A lone lysine stands on a strand of the head decoration protein from Negativicutes, amid loops rich in glycine, alanine, serine and acidic residues. This patch is the site for a 113-residue nanobody. All structures and binding effects described here are computed, and none has been measured.

The target sequence, possibly one domain of the protein: MAELVQNVSSQNFDGLIGGTYPHLLTAGVTIVAGAGALKRGTVLGKVSASGKYTTADSSKTDGSQTGCAILINDVDASGEDDVVTEAYVAGMFNADKLIFGSSDTRAKQEDNLVLHNIYLTANH

The starting nanobody: EVQLVESGGGVVQPGGSLRLSCVASRIIYNLGIVAWYRQTPGNQRDWLATISSGGSTYYADSVKGRFTVSRDNAKNTVYLQMNSLRPEDTALYYCRDRPLDYWGQGTLVTVSS

Backbone model:
Amino acid sequence: MAELVQNVSSQNFDGLIGGTYPHLLTAGVTIVAGAGALKRGTVLGKVSASGKYTTADSSKTDGSQTGCAILINDVDASGEDDVVTEAYVAGMFNADKLIFGSSDTRAKQEDNLVLHNIYLTANH
Amino acid sequence: EVQLVESGGGVVQPGGSLRLSCVASRIIYNLGIVAWYRQTPGNQRDWLATISSGGSTYYADSVKGRFTVSRDNAKNTVYLQMNSLRPEDTALYYCRDRPLDYWGQGTLVTVSS
Repeated sequence: MAELVQNVSSQNFDGLIGGTYPHLLTAGVTIVAGAGALKRGTVLGKVSASGKYTTADSSKTDGSQTGCAILINDVDASGEDDVVTEAYVAGMFNADKLIFGSSDTRAKQEDNLVLHNIYLTANH
Repeated sequence: EVQLVESGGGVVQPGGSLRLSCVASRIIYNLGIVAWYRQTPGNQRDWLATISSGGSTYYADSVKGRFTVSRDNAKNTVYLQMNSLRPEDTALYYCRDRPLDYWGQGTLVTVSS
């Protein structure tokens, strides 16, 4: 209980977190090798059959078209291996600080994120 | 089940070039992030290069400057252009779809005088 509350204030150094409700939840995720260098705040989608994550891309059909997590820390998935890291899987986030794939927008992903308990601030 | 299919292997002299191709066995499956590997008998597969769905490329140091990975999304095909080939490049070459970890059977490249 105290860990979750404490993490909210220290995790918002860049304004990514848009509020305290719903509470931030985190989970371990595996980023696919070849996803490239990803920044904190990247919207992630899950490849359904493997459970691996990459930048959400609404043009896909493998499950990763659906944004469902927000990357917590910068990672470099440009090498040979998948990268194990953490992502937010619930919370309220400042939409202006999210990073969408080059073919995606807030408009394309917001409903997907809401279905995964990831809510965006209305005015940013 | 989807398998990847490599082609373009063969015998070439040192200093020569080859272009390998990688396709999916089913037309409906669009290739995602694709990586190339090679393997000599008794050794693990060595990673060579990866291309993202959007075309970003990443290379192992051992092949930078000599090998180029590319893709043609309209043909759902990934290529490995291998230049300045050396005898140590002789191996079985595989492609791998990284999001779902589909592999091919491999295509043999032999570099010998």

Numbering is sequential along each chain and follows no antibody scheme. That lysine is the target's Lys52, which starts out paired with Asp101 in the binder's CDR3 loop. Every edit is to the binder, and each variant is compared with the parent, the best design so far.

## Gly32→Asp + Ser52→Asn

The binder's Gly32, in CDR1, only grazes the target's Lys60, and its Ser52, in CDR2, only grazes the target's Gly34. Our calculations indicate that Gly32→Asp + Ser52→Asn favors complex formation, so both edits carry forward.

Asp32 forms a salt bridge with Lys60, although it also lies near the target's negative Asp62. Asn52 still just brushes Gly34, and the binder's Ile33 loses contact with the target's Val32. The new charge pair is a plausible source of the gain, but this variant cannot separate the two edits.

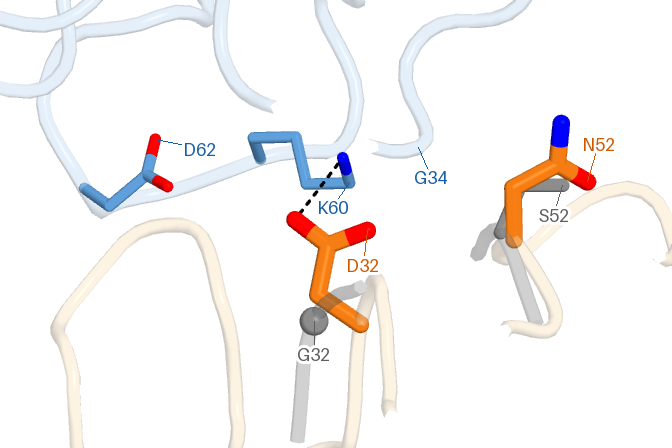
Gly32→Asp + Ser52→Asn near the target's Gly34, Lys60 and Asp62, with old side chains in gray, new ones in orange and target residues in blue. These views use one predicted model apiece and draw its polar contacts as dashes; the description keeps to bonds found in a majority of the models.

## Pro99→Met

Pro99, in CDR3, rests against the target's Val47 and makes a backbone hydrogen bond to its Ser50. The predicted binding verdict for Pro99→Met is an improvement, and this becomes the parent.

Met99 keeps both interactions and also reaches the target's Thr54, while the binder's Leu100 eases off Val47. A long, flexible, nonpolar side chain probably covers these strand residues better than proline's compact ring.

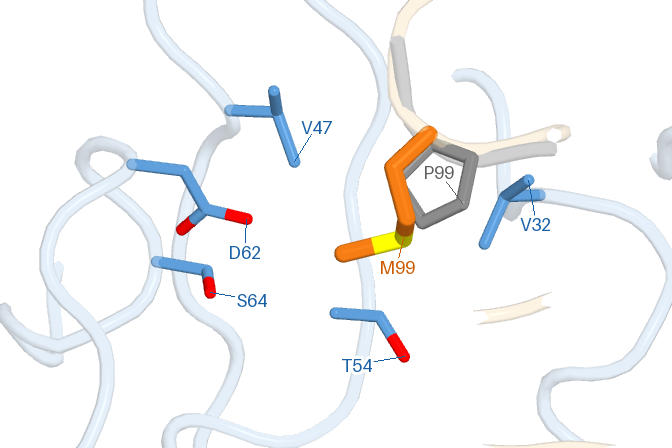
Pro99→Met with the target's Val47, Thr54 and nearby residues.

## Leu100→Tyr

Next along CDR3, Leu100 lies against the target's Ala49. The Leu100→Tyr variant is predicted to bind the target worse, so leucine stays.

Tyrosine touches Ala49 and extends to the target's Asp62, and the binder's Arg96 is no longer close to the like-charged Lys52. These contacts do not explain the loss. One possibility is that the hydroxyl sheds water without finding a good partner.

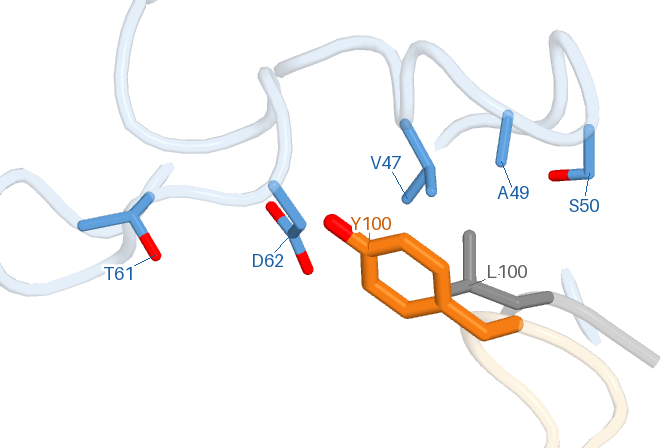
Leu100→Tyr beside the target's Val47, Ala49 and Asp62.

## Tyr58→Arg + Met99→Leu

Tyr58, in CDR2, lies across the target's Gly34, Gly36 and Ser78, while Met99 covers its Val47 and Thr54 and bonds to its Ser50. Following Tyr58→Arg + Met99→Leu, the nanobody is expected to bind far more weakly. Neither edit is kept.

Arg58 gains a salt bridge to the target's Asp76 and a hydrogen bond to Ser78 but leaves the glycines. Leu99 keeps the nonpolar contacts without the backbone bond, and the binder's Asp101 parts from Lys52. Either edit could be responsible, and the new salt bridge evidently does not cover the losses.

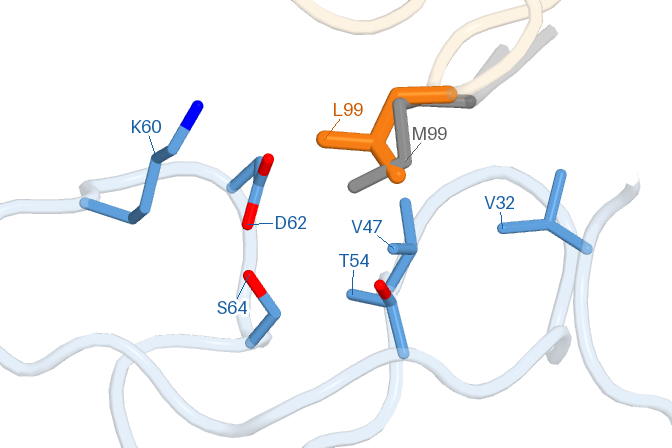
The Met99→Leu edit with the target's Val47, Thr54 and nearby residues.

## Asp32→Gly

The binder's Asp32 pairs with the target's Lys60 and sits near its Asp62. Asp32→Gly restores the original residue while leaving Asn52 and Met99 in place. This sequence binds much more loosely in the model and is set aside.

Glycine hardly reaches Lys60, and the salt bridge from the binder's Asp101 to the target's Lys52 disappears too. This isolates Asp32 as a real contributor to the prediction. Its attraction to Lys60 appears to outweigh any repulsion from Asp62, and it may help steady the wider interface.

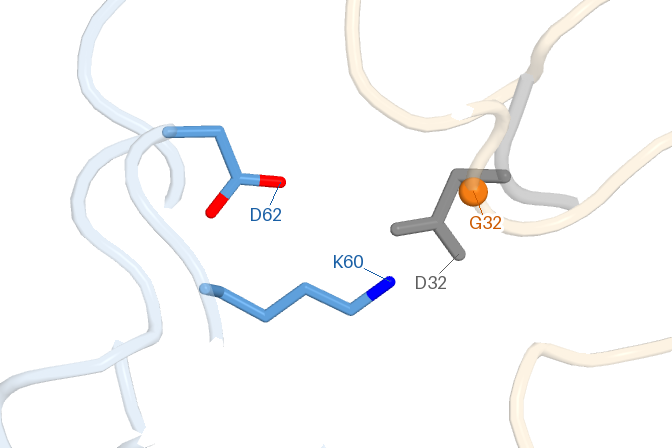
Asp32→Gly opposite the target's Lys60 and Asp62.

## Ile33→Lys

Ile33, in CDR1, sits against the target's Gly34. The computed interaction of the Ile33→Lys variant loses a great deal of strength against the parent, which stands.

The model cannot place this variant reliably, so there are no new contacts to read. A likely problem is that lysine brings a charge to a loop of small, uncharged residues, which offers little in return for the water it must give up.

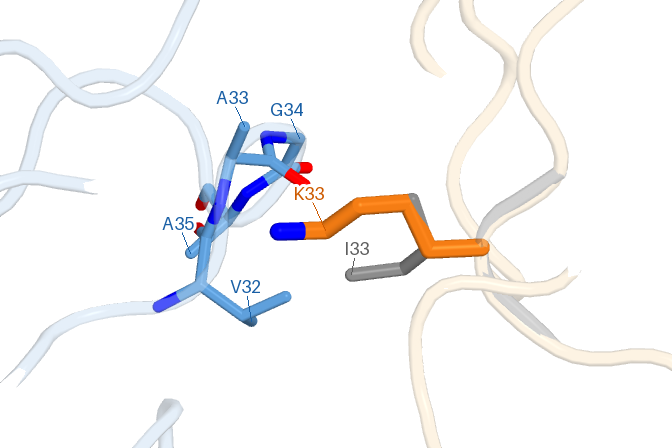
Ile33→Lys laid onto the parent's pose, beside the target's Val32, Ala33, Gly34 and Ala35.

## Asp32→Trp + Leu100→Phe

Two aromatic rings come in together, replacing Asp32, the partner of the target's Lys60, and Leu100, which touches its Ala49. The calculations indicate that Asp32→Trp + Leu100→Phe strongly disfavors complex formation, and the pair is dropped.

Trp32 leans on the target's Val47 and Asp62 but cannot make the salt bridge. Phe100 stays on Ala49, while the binder's Ile33 comes off the target's Gly34. Losing the aspartate is a reasonable suspect, given the glycine result, though the two edits are entangled here.

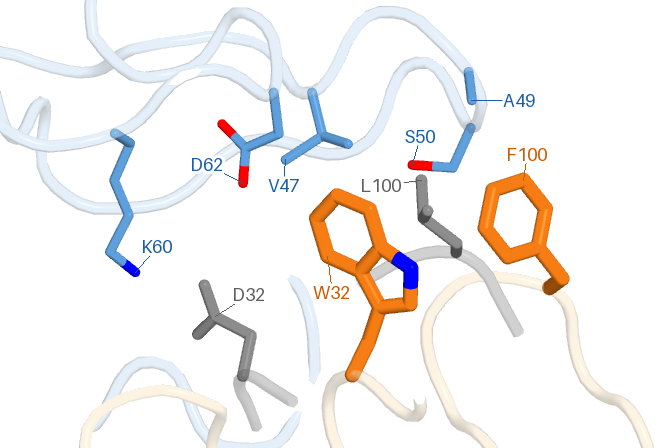
Asp32→Trp + Leu100→Phe near the target's Val47, Ala49, Lys60 and Asp62.

## Ile33→Gln

Glutamine puts a neutral, polar side chain where the binder's Ile33 meets the target's Gly34. For Ile33→Gln, the modelled verdict is much worse binding, and isoleucine remains.

No dependable pose emerges. Since glutamine has no charge, charge alone is unlikely to explain the lysine result. Both outcomes suggest that this spot prefers isoleucine's nonpolar, branched shape.

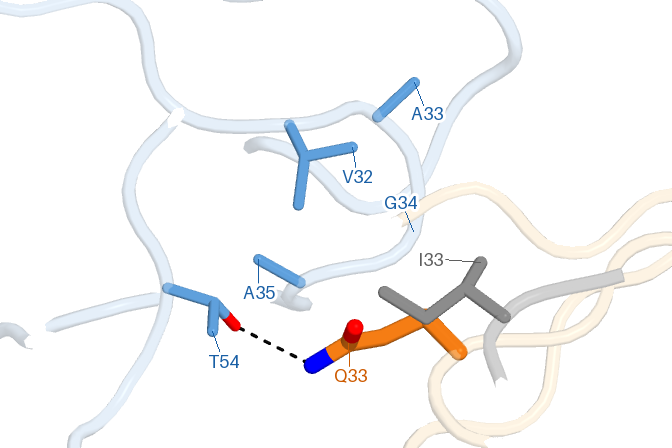
Ile33→Gln by the target's Val32, Ala33, Gly34 and Ala35.

## Tyr58→Thr

This edit puts a small side chain in place of the ring that spans the target's Gly34, Gly36 and Ser78. The Tyr58→Thr variant is predicted to bind worse, so it goes no further.

Thr58 touches Ser78 and hydrogen bonds to its backbone, but it reaches neither glycine. Glycines leave the backbone exposed for a flat ring to lie on, and that coverage seems to be worth more than the added bond.

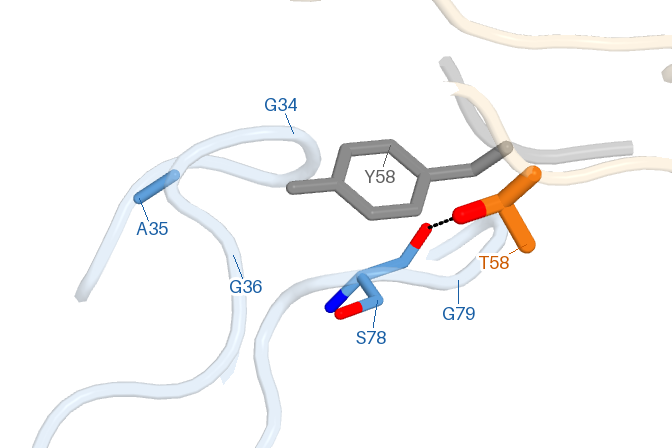
Tyr58→Thr facing the target's Gly34, Gly36 and Ser78.

## Asp101→Glu

The binder's Asp101 makes a salt bridge with the target's Lys52, and glutamate offers the same charge on a side chain one carbon longer. With Asp101→Glu, the nanobody is expected to bind far more weakly. The parent is unchanged.

Glu101 misses the lysine and only brushes the target's Ser50, while the binder's Met99 loses its backbone bond to that serine. The pairing apparently depends on reach as well as charge, so even a conservative edit can unsettle the loop.

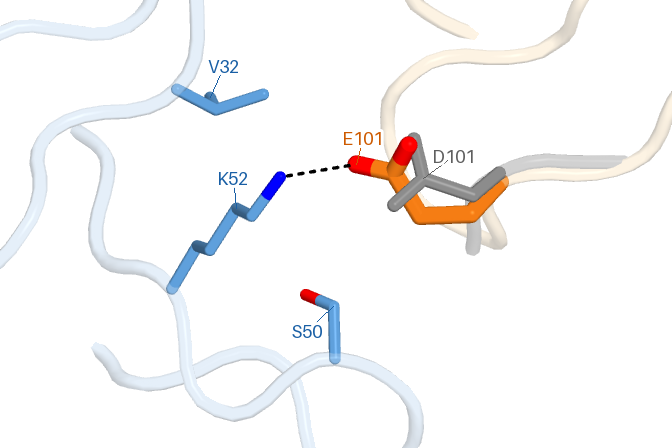
Asp101→Glu near the target's Ser50 and Lys52.

## Met99→Asp

Met99 lies on the target's Val47 and Thr54, with its backbone bonded to the target's Ser50. The sequence containing Met99→Asp is computed to bind much more loosely and is discarded.

Asp99 keeps Val47 and the backbone bond, but it loses Thr54 and sits close to the target's Asp62. Reduced nonpolar contact and charge repulsion probably both count. The binder's Asp32 is near Asp62 too, but it has a lysine to pair with, whereas Asp99 finds none.

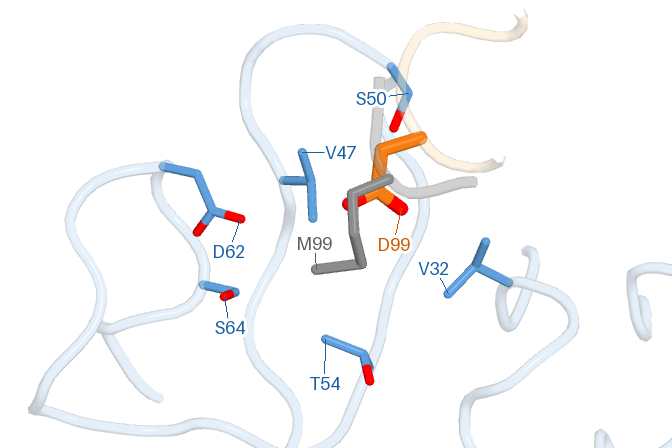
Met99→Asp among the target's Val47, Ser50, Thr54 and Asp62.

## Tyr58→Trp

Tryptophan brings a larger ring system to the position where Tyr58 meets the target's Gly34, Gly36 and Ser78. The predicted interaction of the Tyr58→Trp variant gains strength over the parent, and it becomes the new parent.

Trp58 holds those contacts and adds the target's Gly79. The binder's framework Trp47 and CDR2 Thr50 now both hydrogen bond to the backbone of Gly79, and its Ile33 picks up the target's Ala33. The broader ring seems to seat this whole face more snugly against the glycine-rich loops.

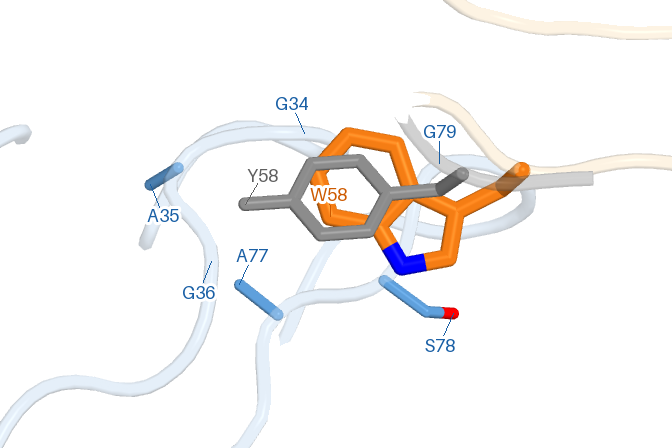
Tyr58→Trp against the target's Gly34, Gly36, Ser78 and Gly79.

## Asp101→Thr

Threonine is close to aspartate in size but lacks the charge with which Asp101 engages the target's Lys52. Our calculations indicate that Asp101→Thr heavily disfavors complex formation, so aspartate is retained.

The binder's position on the target becomes uncertain. Beyond the missing salt bridge, the binder's Arg96 and Arg98 both lie near Lys52 in the parent, and Asp101 may be needed to offset that cluster of positive charge.

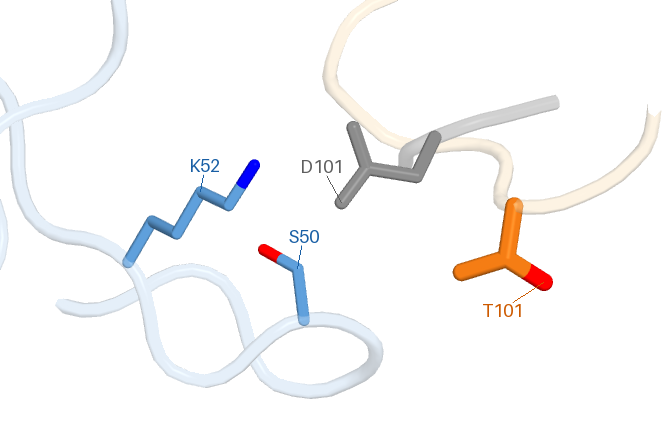
Asp101→Thr laid onto the parent's pose, near the target's Ser50 and Lys52.

## Asp101→Ser

Serine offers a small, unbranched hydroxyl side chain in place of the carboxylate paired with the target's Lys52. The computed binding verdict for Asp101→Ser is far worse, and the edit is not adopted.

Here too, the model finds no trustworthy arrangement. Threonine's branching is therefore unlikely to be the whole problem. Taken with glutamate, these variants suggest that the position needs a negative charge at aspartate's length.

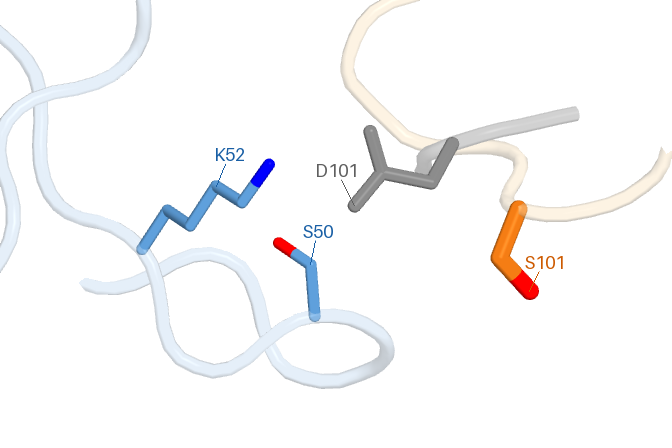
Asp101→Ser laid onto the parent's pose, with the target's Ser50 and Lys52.

## Trp58→Gln

The binder's Trp58 covers the target's Gly34, Gly36, Ser78 and Gly79. The Trp58→Gln variant is predicted to bind far worse, so tryptophan stays.

Gln58 touches only Ser78. The binder's Trp47 and Thr50 lose their hydrogen bonds to Gly79, and its Ile33 leaves the target's Ala33. The contacts that arrive with tryptophan leave with it, which supports the idea that the ring helps position its neighbors.

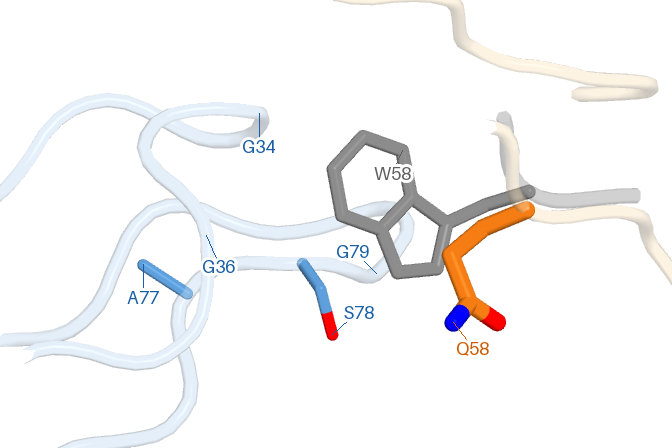
Trp58→Gln facing the target's Gly34, Gly36, Ser78 and Gly79.

## Leu100→Phe

In the current parent, Leu100 makes only glancing contact with the target's Val47 and Ala49. Following Leu100→Phe alone, the nanobody is expected to bind about as strongly as before, and the parent keeps its place.

Phe100 settles against Val47, Ala49 and the target's Asp62, but the binder's Met99 loses the target's Thr54, so the changes may cancel. Tolerance of phenylalanine points to the hydroxyl as tyrosine's drawback, and to Trp32 as the trouble in the double aromatic variant. Both readings are tentative because those variants had a different parent.

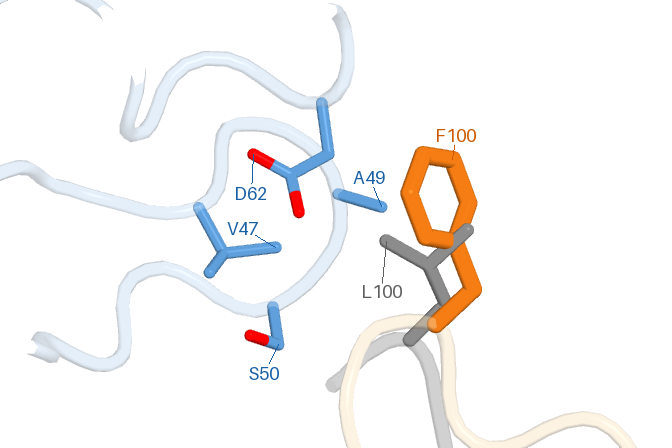
Leu100→Phe beside the target's Val47, Ala49 and Asp62.

## Trp58→Arg

Arginine, long and positive with a flat tip, replaces the ring lying over the target's Gly34, Gly36, Ser78 and Gly79. The sequence containing Trp58→Arg binds much more loosely in the model and is not carried forward.

Arg58 touches Ser78 and hydrogen bonds to both its side chain and its backbone, yet it leaves the glycines bare. The binder's Trp47 comes away from Gly79, and its Ile33 from the target's Ala33. As with threonine, extra polar bonds seem a poor substitute for a broad aromatic surface.

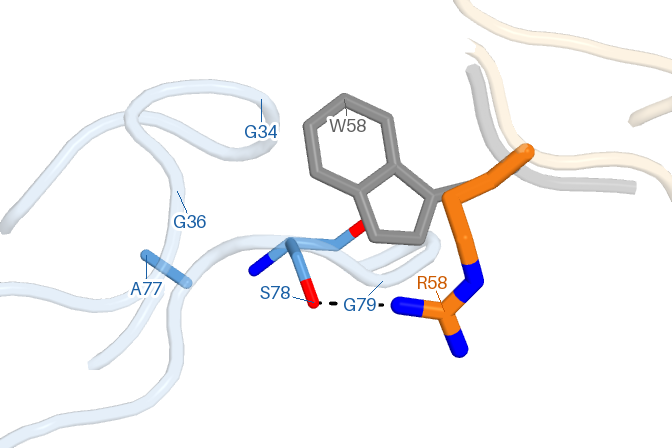
Trp58→Arg near the target's Gly34, Gly36, Ser78 and Gly79.

## What this target wants

The best design is the Tyr58→Trp variant, which carries Gly32→Asp + Ser52→Asn + Tyr58→Trp + Pro99→Met. It is predicted to bind far better than the starting nanobody, with a confidently modelled interface.

Its sequence: EVQLVESGGGVVQPGGSLRLSCVASRIIYNLDIVAWYRQTPGNQRDWLATINSGGSTWYADSVKGRFTVSRDNAKNTVYLQMNSLRPEDTALYYCRDRMLDYWGQGTLVTVSS

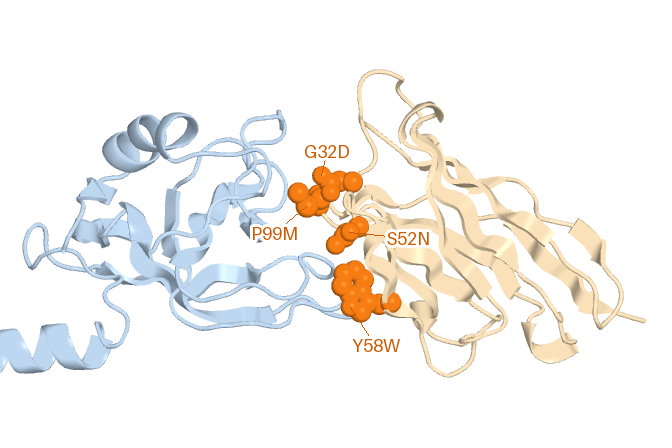
The whole final complex, with the target in pale blue, the binder in pale orange and side chains that differ from the start as orange spheres.

The predictions favor aspartates at binder positions 32 and 101, paired with the target's Lys60 and Lys52. They favor a large aromatic at 58, with tryptophan the best of those tried, lying over the target's glycines while the binder's Trp47 and Thr50 bond to the Gly79 backbone. They also favor nonpolar side chains in Ile33, against the target's Val32 to Gly34, and Met99, on the target's Val47 and Thr54.

Binder position 100 accepts leucine or phenylalanine. The binder's Arg98 pairs with the target's Asp82 and bonds to its Glu80 backbone, and the binder's Asn52 ends up bonded to the target's Gly34 backbone, but neither residue is tested on its own.

On the binder, the predictions argue against polar or charged residues at 33, an acid at 99, tyrosine at 100, removing either key aspartate or lengthening Asp101. They also disfavor trading the ring at 58 for a polar side chain, even one that adds hydrogen bonds.